Side-chain changes in a minibinder against a Sesamum pentatricopeptide repeat protein

The target was a pentatricopeptide repeat-containing protein from Sesamum.

Target sequence: MINQGLRPDVVTYNNLISGLCKMQRIQEAYNLFEKLESEGVRPDTITYNILIGYYCKAGLFEQAYALLDRGVASGLTPNTVTWHILVTNLLKRVTRRVEYRSDLN

Starting binder sequence: SDHIPVKFFLIYIIKELAYKAFELAEKLGLENDPRAKEVRELYEEIKEFLSQPESERIEKLRKISIDELEEALEKAVEAIMKYEKIKKEKQ

A model of the two together, with the target as the first chain:
């Protein structure tokens, strides 16, 4: 079935992926990301930032790091938004760990 | 894989936070506190690392784990939180 002129682009996929992530359906969002590549649509930095952000919010930092590595390997350069997402979420986790330990006197 | 981009990301954050922690301690007259010495040493080690050729930096990053880098990050954050608390108590 050929869908000429109505083929979803990366912006459409990014909106769908973001919507699934907001509904806490992260695995479905990841599956859609994989489908995007199989259909010949190249993920962009926004695609990776969406997934990285929601993986971090879910505490899945190793998966977020793997996504960053995958994006770089595909030729994408992390941008200011990418780093802001990682810094913000990582510092929240680290700060909570430090506060919990009661080592701060 | 080696997670080289993530490790560089962590290195740059640790460098910035270690510098801020040491600067704050110094302004408080606490440069000889063990945590201030720890973050100063960490900052200086990172500066030295970043001054090296790319091939040496990548080789060294392969040997260090993300867990070790996150531990260093925790030390920098802990120092900042300590000195910010002391600063507020002096106000």
């Amino acid at each position: 079935m050929i869908n000429q002129g109505l083929r979803p682009d990366v912006v459409t996929y990014n909106n769908l992926i973001s919507g699934l992530c907001k509904m806490q359906r992260i695995q479905e969002a990841y599956n859609l990301f994989e489908k995007l590549e199989s259909e010949g649509v190249r993920p962009d930095t926004i695609t990776y930032n969406i997934l990285i952000g929601y993986y971090c919010k879910a505490g899945l930092f190793e998966q977020a790091y793997a996504l960053l590595d995958r994006g770089v390997a595909s030729g994408l350069t992390p941008n200011t938004v990418t780093w802001h997402i990682l810094v913000t979420n990582l510092l929240k986790r680290v700060t909570r760990r430090v506060e919990y330990r009661s080592d701060l006197n | 894989s080696d997670h080289i981009p993530v490790k560089f990301f962590l290195i740059y954050i640790i460098k910035e936070l270690a510098y801020k922690a040491f600067e704050l301690a110094e302004k408080l007259g606490l440069e000889n506190d063990p945590r201030a010495k720890e973050v100063r040493e960490l900052y200086e080690e990172i500066k030295e690392f970043l001054s090296q050729p790319e091939s040496e930096r990548i080789e060294k990053l392969r040997k260090i784990s993300i867990d070790e880098l996150e531990e260093a990050l925790e030390k920098a954050v802990e120092a900042i939180m300590k000195y910010e608390k002391i600063k507020k108590e002096k106000q």

All structures and effects on binding described here were computed rather than measured, and are presumably reasonable guesses.

Round 1 combined P5→E and L17→W in the binder's first helix with E78→A in its fourth, and the variant outperformed the starting design in silico. L17 had only grazed target L91, whereas the larger tryptophan packed against it. E5 kept the proline's contact with target V72, and A78 stayed against target V98 while giving up a salt bridge to target R101. Better burial of that leucine may have helped, but no single change could be credited. All three were carried forward.

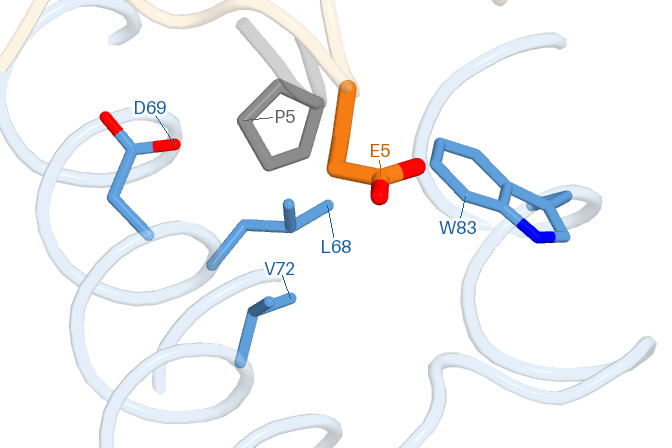
P5→E beside target L68, D69, V72 and W83, with the old side chain gray, the new one orange and target residues blue. These views use one predicted model apiece and draw its polar contacts as dashes; only those that persist from model to model count as bonds in the text.

Round 2 made E5→D in the first helix and I66→F and E70→I in the fourth. Together they were predicted to impair binding severely, and the binder could not be placed reliably on the target. In the running best, E5 had touched target V72 and I66 target Y65, while E70 had hydrogen-bonded to that tyrosine and paired with target R93 and R97. Isoleucine can make none of those polar interactions, although the other changes may also have contributed.

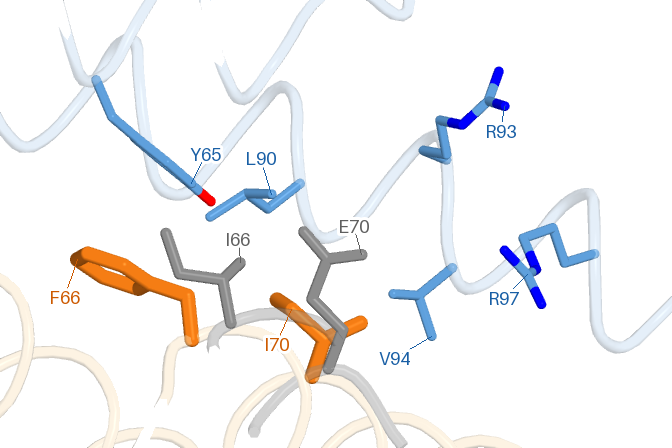
E70→I and I66→F with target Y65, L90, R93, V94 and R97.

In round 3, A78→K underperformed the running best in silico. The lysine kept the contact with target V98 and formed a salt bridge to target D103, but it also brought a positive charge close to target R101. That repulsion may have outweighed the new pairing.

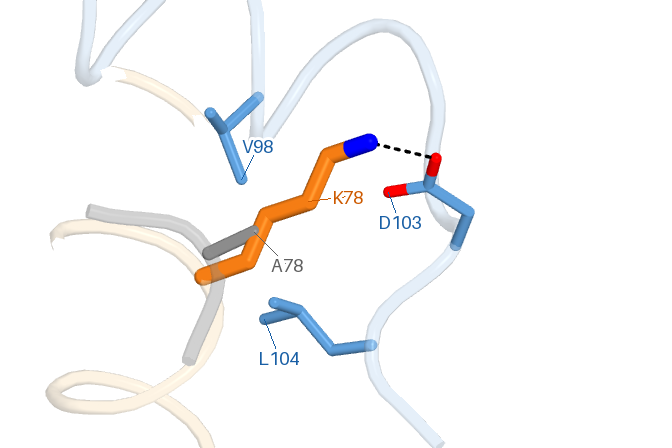
A78→K with target V98, D103 and L104.

Round 4 tried V77→A in the fourth helix, which was predicted to impair binding greatly. Valine had rested against target V94 and V98, whereas alanine scarcely reached the former. Removing the methyl branches probably left a gap between nonpolar surfaces.

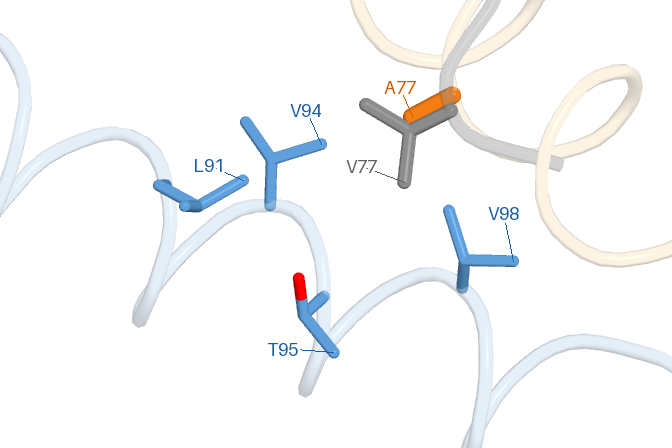
V77→A with target L91, V94, T95 and V98.

Round 5 made L73→W, one helical turn away, and the variant underperformed by a wide margin in silico. Leucine had fitted against target L90 and V94, but tryptophan gave no dependable model of the complex. Its rigid double ring was probably too large for the space.

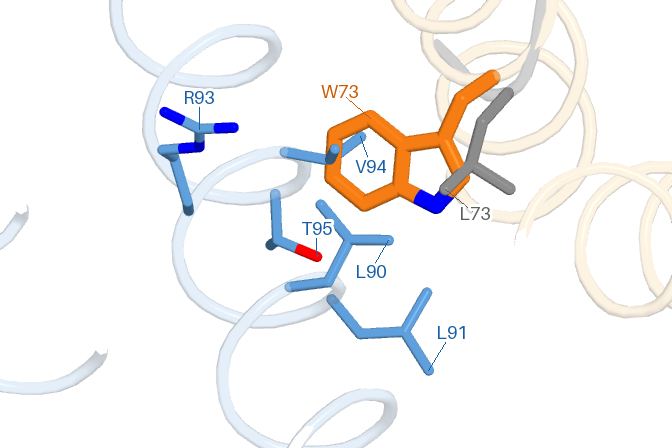
L73→W, overlaid on the earlier design's pose, with target L90, L91, R93, V94 and T95.

In round 6, F9→L in the first helix was predicted to improve binding. Leucine met the same target residues as phenylalanine, W83, L86 and V87, while elsewhere V6 lost contact with target L68, and E70 and L73 with target L90. These contacts did not explain the gain, though a smaller, more flexible side chain may have suited the patch. The variant became the running best.

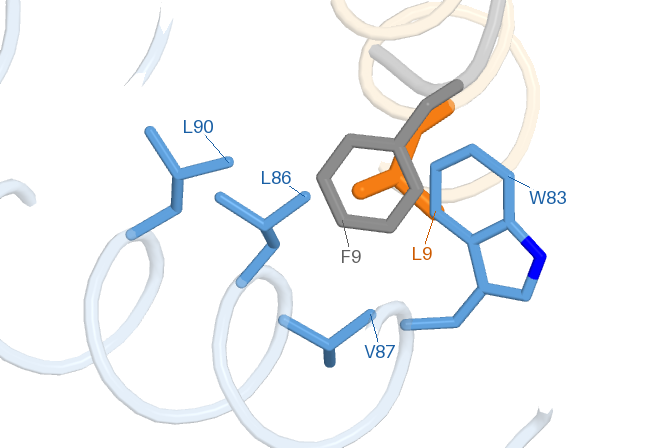
F9→L with target W83, L86, V87 and L90.

Round 7 combined S1→T in the opening loop, V6→L in the first helix and E74→V in the fourth, and underperformed in silico. T1 lost the serine's hydrogen bond to target D69, and L6 reached target W83 as well as Y65. V74 still touched target V94 but could not keep the salt bridges to target R97 and R101, although binder E71 took up the former. Binder H3 also lost its hydrogen bond to target E62. The cost could not be assigned to any one change.

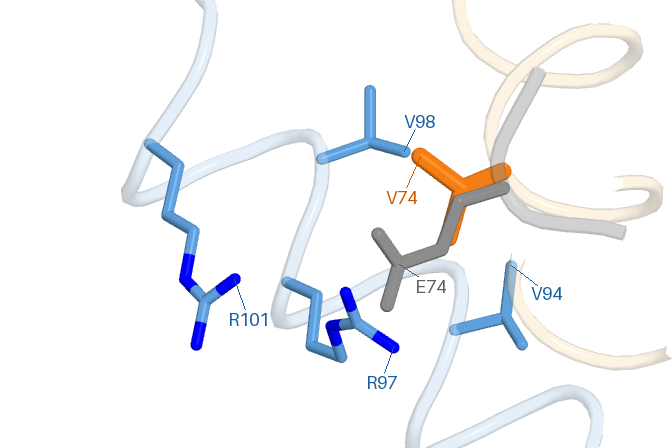
E74→V with target V94, R97, V98 and R101.

The change in round 8, E70→R, was predicted to impair binding severely. Glutamate had paired with target R93 and R97, and with arginine in its place no reliable arrangement of the complex emerged. The likely cause was a positive side chain facing an already positive patch.

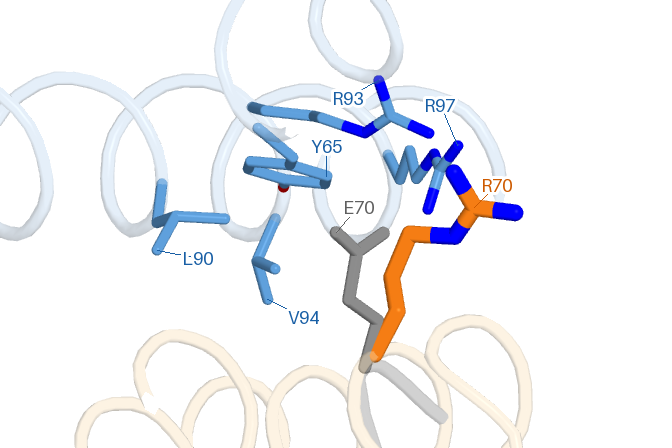
E70→R, overlaid on the earlier design's pose, with target Y65, L90, R93, V94 and R97.

With V6→P in round 9, the design greatly underperformed in silico. Position 6 exchanged its contact with target Y65 for one with target W83, and binder H3 came away from target E62 and Y65. Proline restricts the backbone and lacks an amide hydrogen, so it may have reshaped the start of the helix and displaced the adjoining loop.

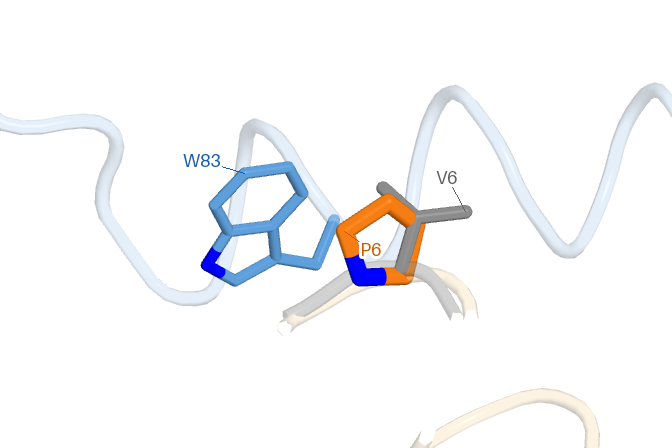
V6→P with target W83, the old binder overlaid on the new pose.

Round 10 made H3→F in that loop, a change predicted to impair binding sharply. Histidine had hydrogen-bonded to target E62 and D69 while lying against target Y65. Phenylalanine touched target Y65 and L68 but had no ring nitrogens to offer the acids. Binder L9 and I13 also lost contact with target L86 and V87, respectively, suggesting that the histidine had helped to seat the first helix.

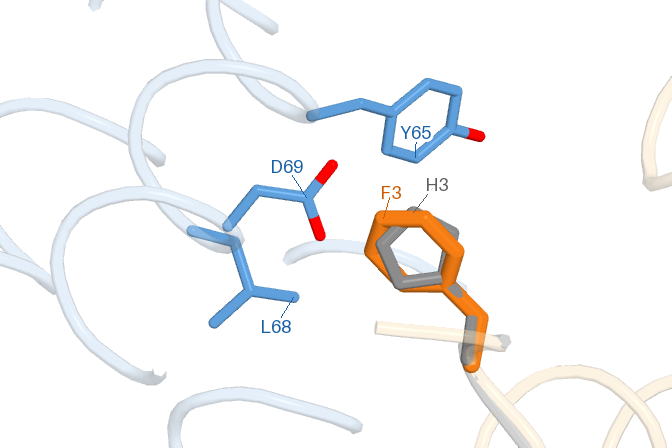
H3→F with target Y65, L68 and D69, the old binder overlaid on the new pose.

Round 11 placed L73→M, E74→M and A78→P in the fourth helix, and the combination underperformed in silico. M73 kept the contact with target V94, and P78 met target V98 more fully than alanine had. M74 lay along target R97, V98 and R101 without the glutamate's salt bridges, while binder E71 paired with target R97. Binder H3 again lost target E62. Proline may have strained the helix, but its effect was not isolated.

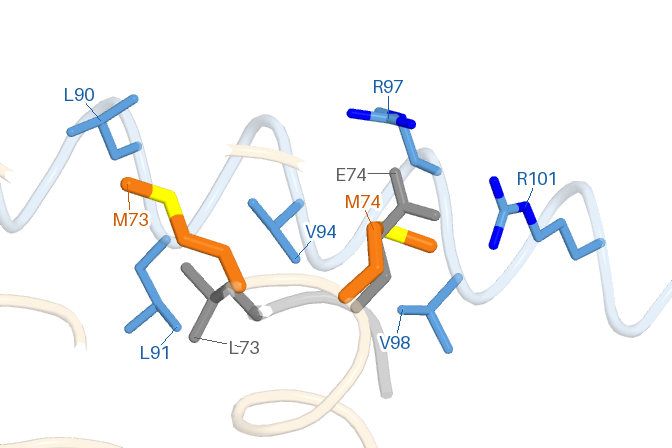
E74→M and L73→M with target L90, L91, V94, R97, V98 and R101.

In round 12, E74→A was predicted to improve binding. Alanine gave up the salt bridges to target R97 and R101 and only brushed the surface, but binder E71 now paired with those same arginines. The small side chain may have relieved crowding among the binder's acids and let E71 take over, while also favoring the helix. In the earlier variants with valine or methionine here, E71 had gained only target R97. The change joined the running best.

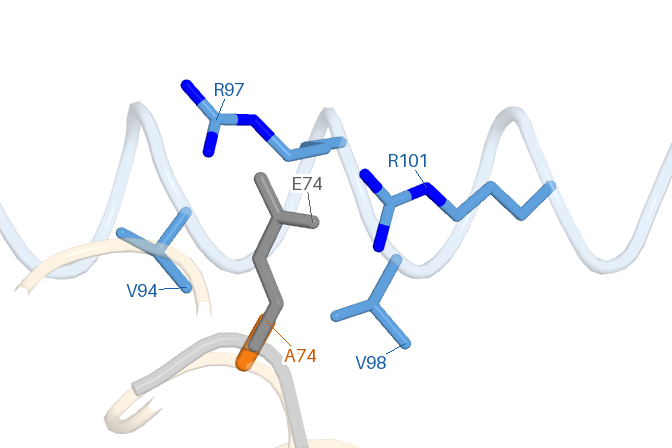
E74→A with target V94, R97, V98 and R101.

Round 13 brought together W17→Y, I66→L and E71→V, and underperformed heavily in silico. Y17 and L66 preserved the contacts with target L91 and Y65, respectively, whereas V71 lost the salt bridges to target R97 and R101. With no acid left at position 74, this loss was the most plausible cause, though it was not tested alone.

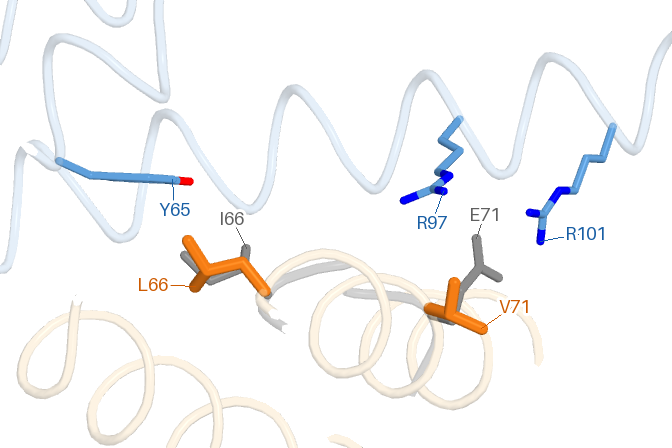
E71→V and I66→L with target Y65, R97 and R101.

Round 14 tried H3→K, which was predicted to impair binding greatly. Lysine stayed against target Y65 and formed a salt bridge to target E62, but the hydrogen bond to target D69 disappeared. Taken with the phenalanine result, this suggested that neither a ring nor a positive charge sufficed, and that histidine suited the site by linking the acids.

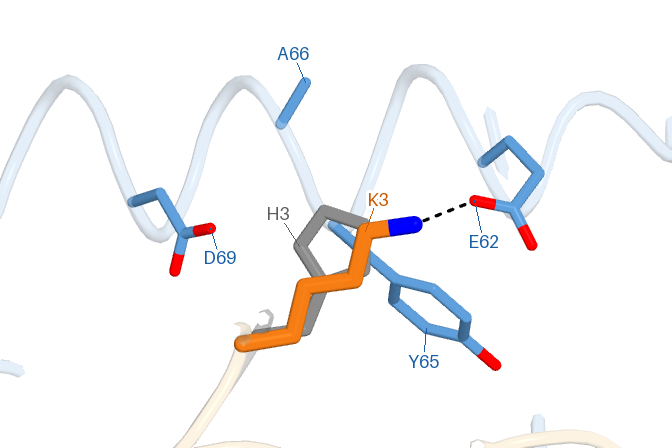
H3→K with target E62, Y65, A66 and D69.

In round 15, E70→Q underperformed by a large margin in silico. Glutamine, nearly the same shape as glutamate, still lay against target R93 and V94, but neutral hydrogen bonds replaced the salt bridges to target R93 and R97. So close a substitution pointed to the negative charge itself as the important feature.

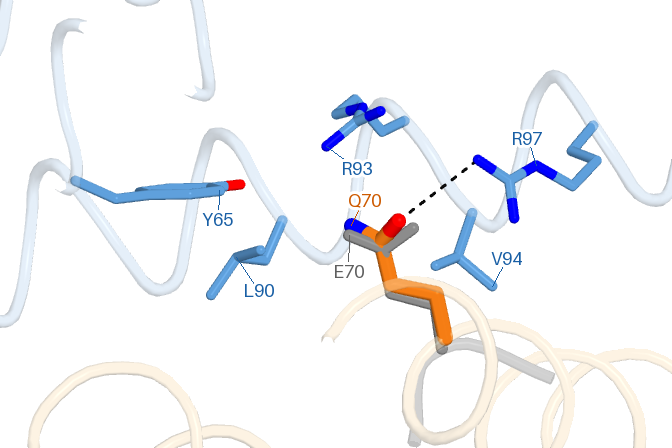
E70→Q with target Y65, L90, R93, V94 and R97.

Round 16 made E70→V, and this was predicted to impair binding severely. The short nonpolar side chain made only glancing contact with target R93, V94 and R97, losing the packing along with the salt bridges. The result agreed with a need for an acid at this position.

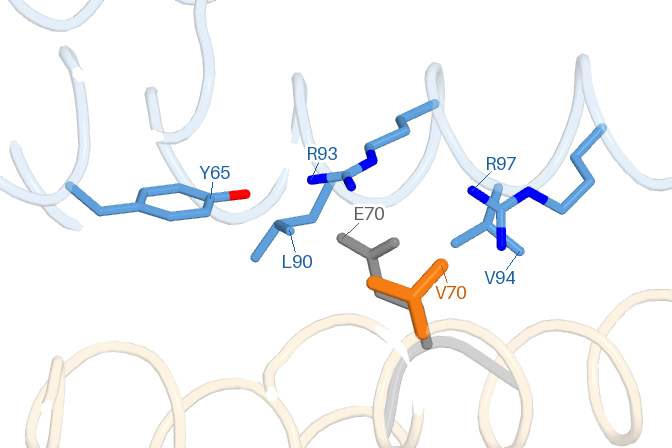
E70→V with target Y65, L90, R93, V94 and R97.

Round 17 combined E5→P and L10→M in the first helix with E44→D in the second, and was predicted to leave binding about the same. Position 5 moved from target V72 to target L68, methionine kept the leucine's contact with target L90, and position 44 had no consistent contact in either form. These sites appeared tolerant, although opposing effects could have cancelled. The changes were not kept.

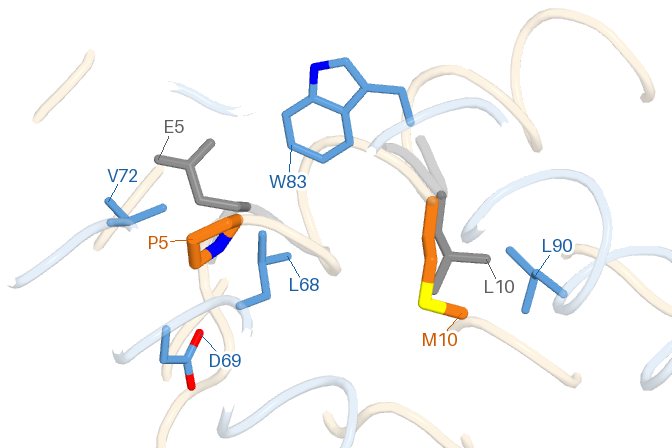
E5→P and L10→M with target L68, D69, V72, W83 and L90.

In round 18, I66→V roughly matched the running best in silico. Valine rested against target Y65 as isoleucine had, so the extra carbon seemed to add little. The running best retained I66.

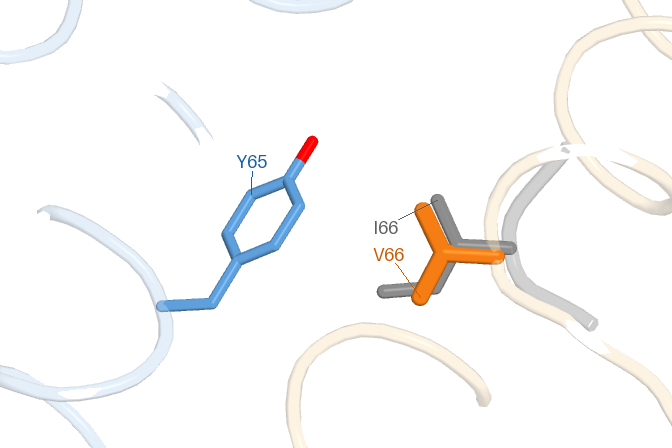
I66→V with target Y65.

Round 19 made L9→F, restoring the starting residue, and underperformed in silico. Phenylalanine again met target W83, L86 and V87. Some contacts appeared elsewhere, but binder I13 lost target L91, and binder E70 no longer packed against target R93 and V94. The larger ring may have shifted how the helices sat, and the preference for leucine agreed with round 6.

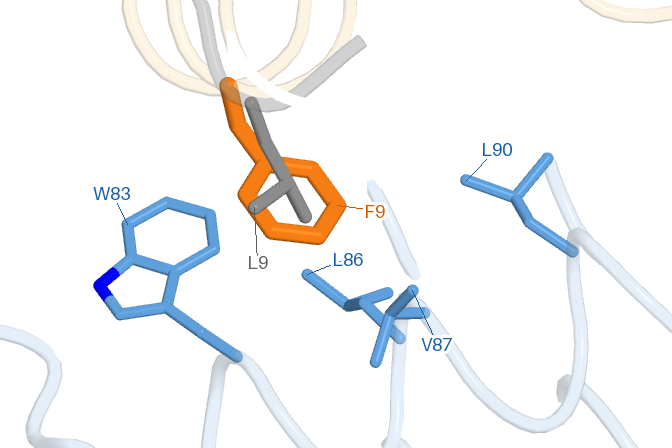
L9→F with target W83, L86, V87 and L90.

The best design overall was the one from round 12, carrying P5→E, F9→L, L17→W, E74→A and E78→A. It far outperformed the starting design in silico, and its interface was modelled with confidence.

Final binder sequence: SDHIEVKFLLIYIIKEWAYKAFELAEKLGLENDPRAKEVRELYEEIKEFLSQPESERIEKLRKISIDELEEALAKAVAAIMKYEKIKKEKQ

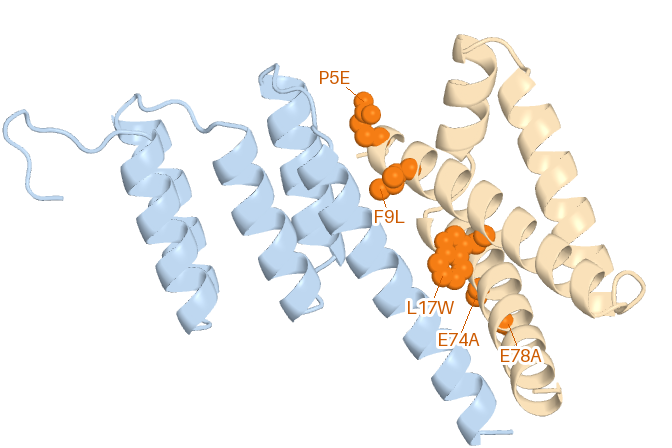
The whole final complex, with the target pale blue, the binder pale orange and the side chains that differ from the start as orange spheres.

Against this target, the predictions favored nonpolar side chains of well-matched size, flanked by specific polar contacts. On the binder's first helix, leucine was preferred to phenylalanine at position 9 against target W83, L86 and V87, while L10, I13 and W17 extended the packing over target L90 and L91. On the fourth, L73, V77 and M81 followed the target helix from L91 to E99. At one side, the predictions favored histidine at position 3 between target E62 and D69, with valine at 6 and isoleucine or valine at 66 against target Y65. Facing target R93, R97 and R101, they favored glutamate at 70 and probably 71, with a small alanine at 74. They argued against removing the charge at 70, replacing H3, or introducing tryptophan at 73, alanine at 77, proline at 6 or lysine at 78.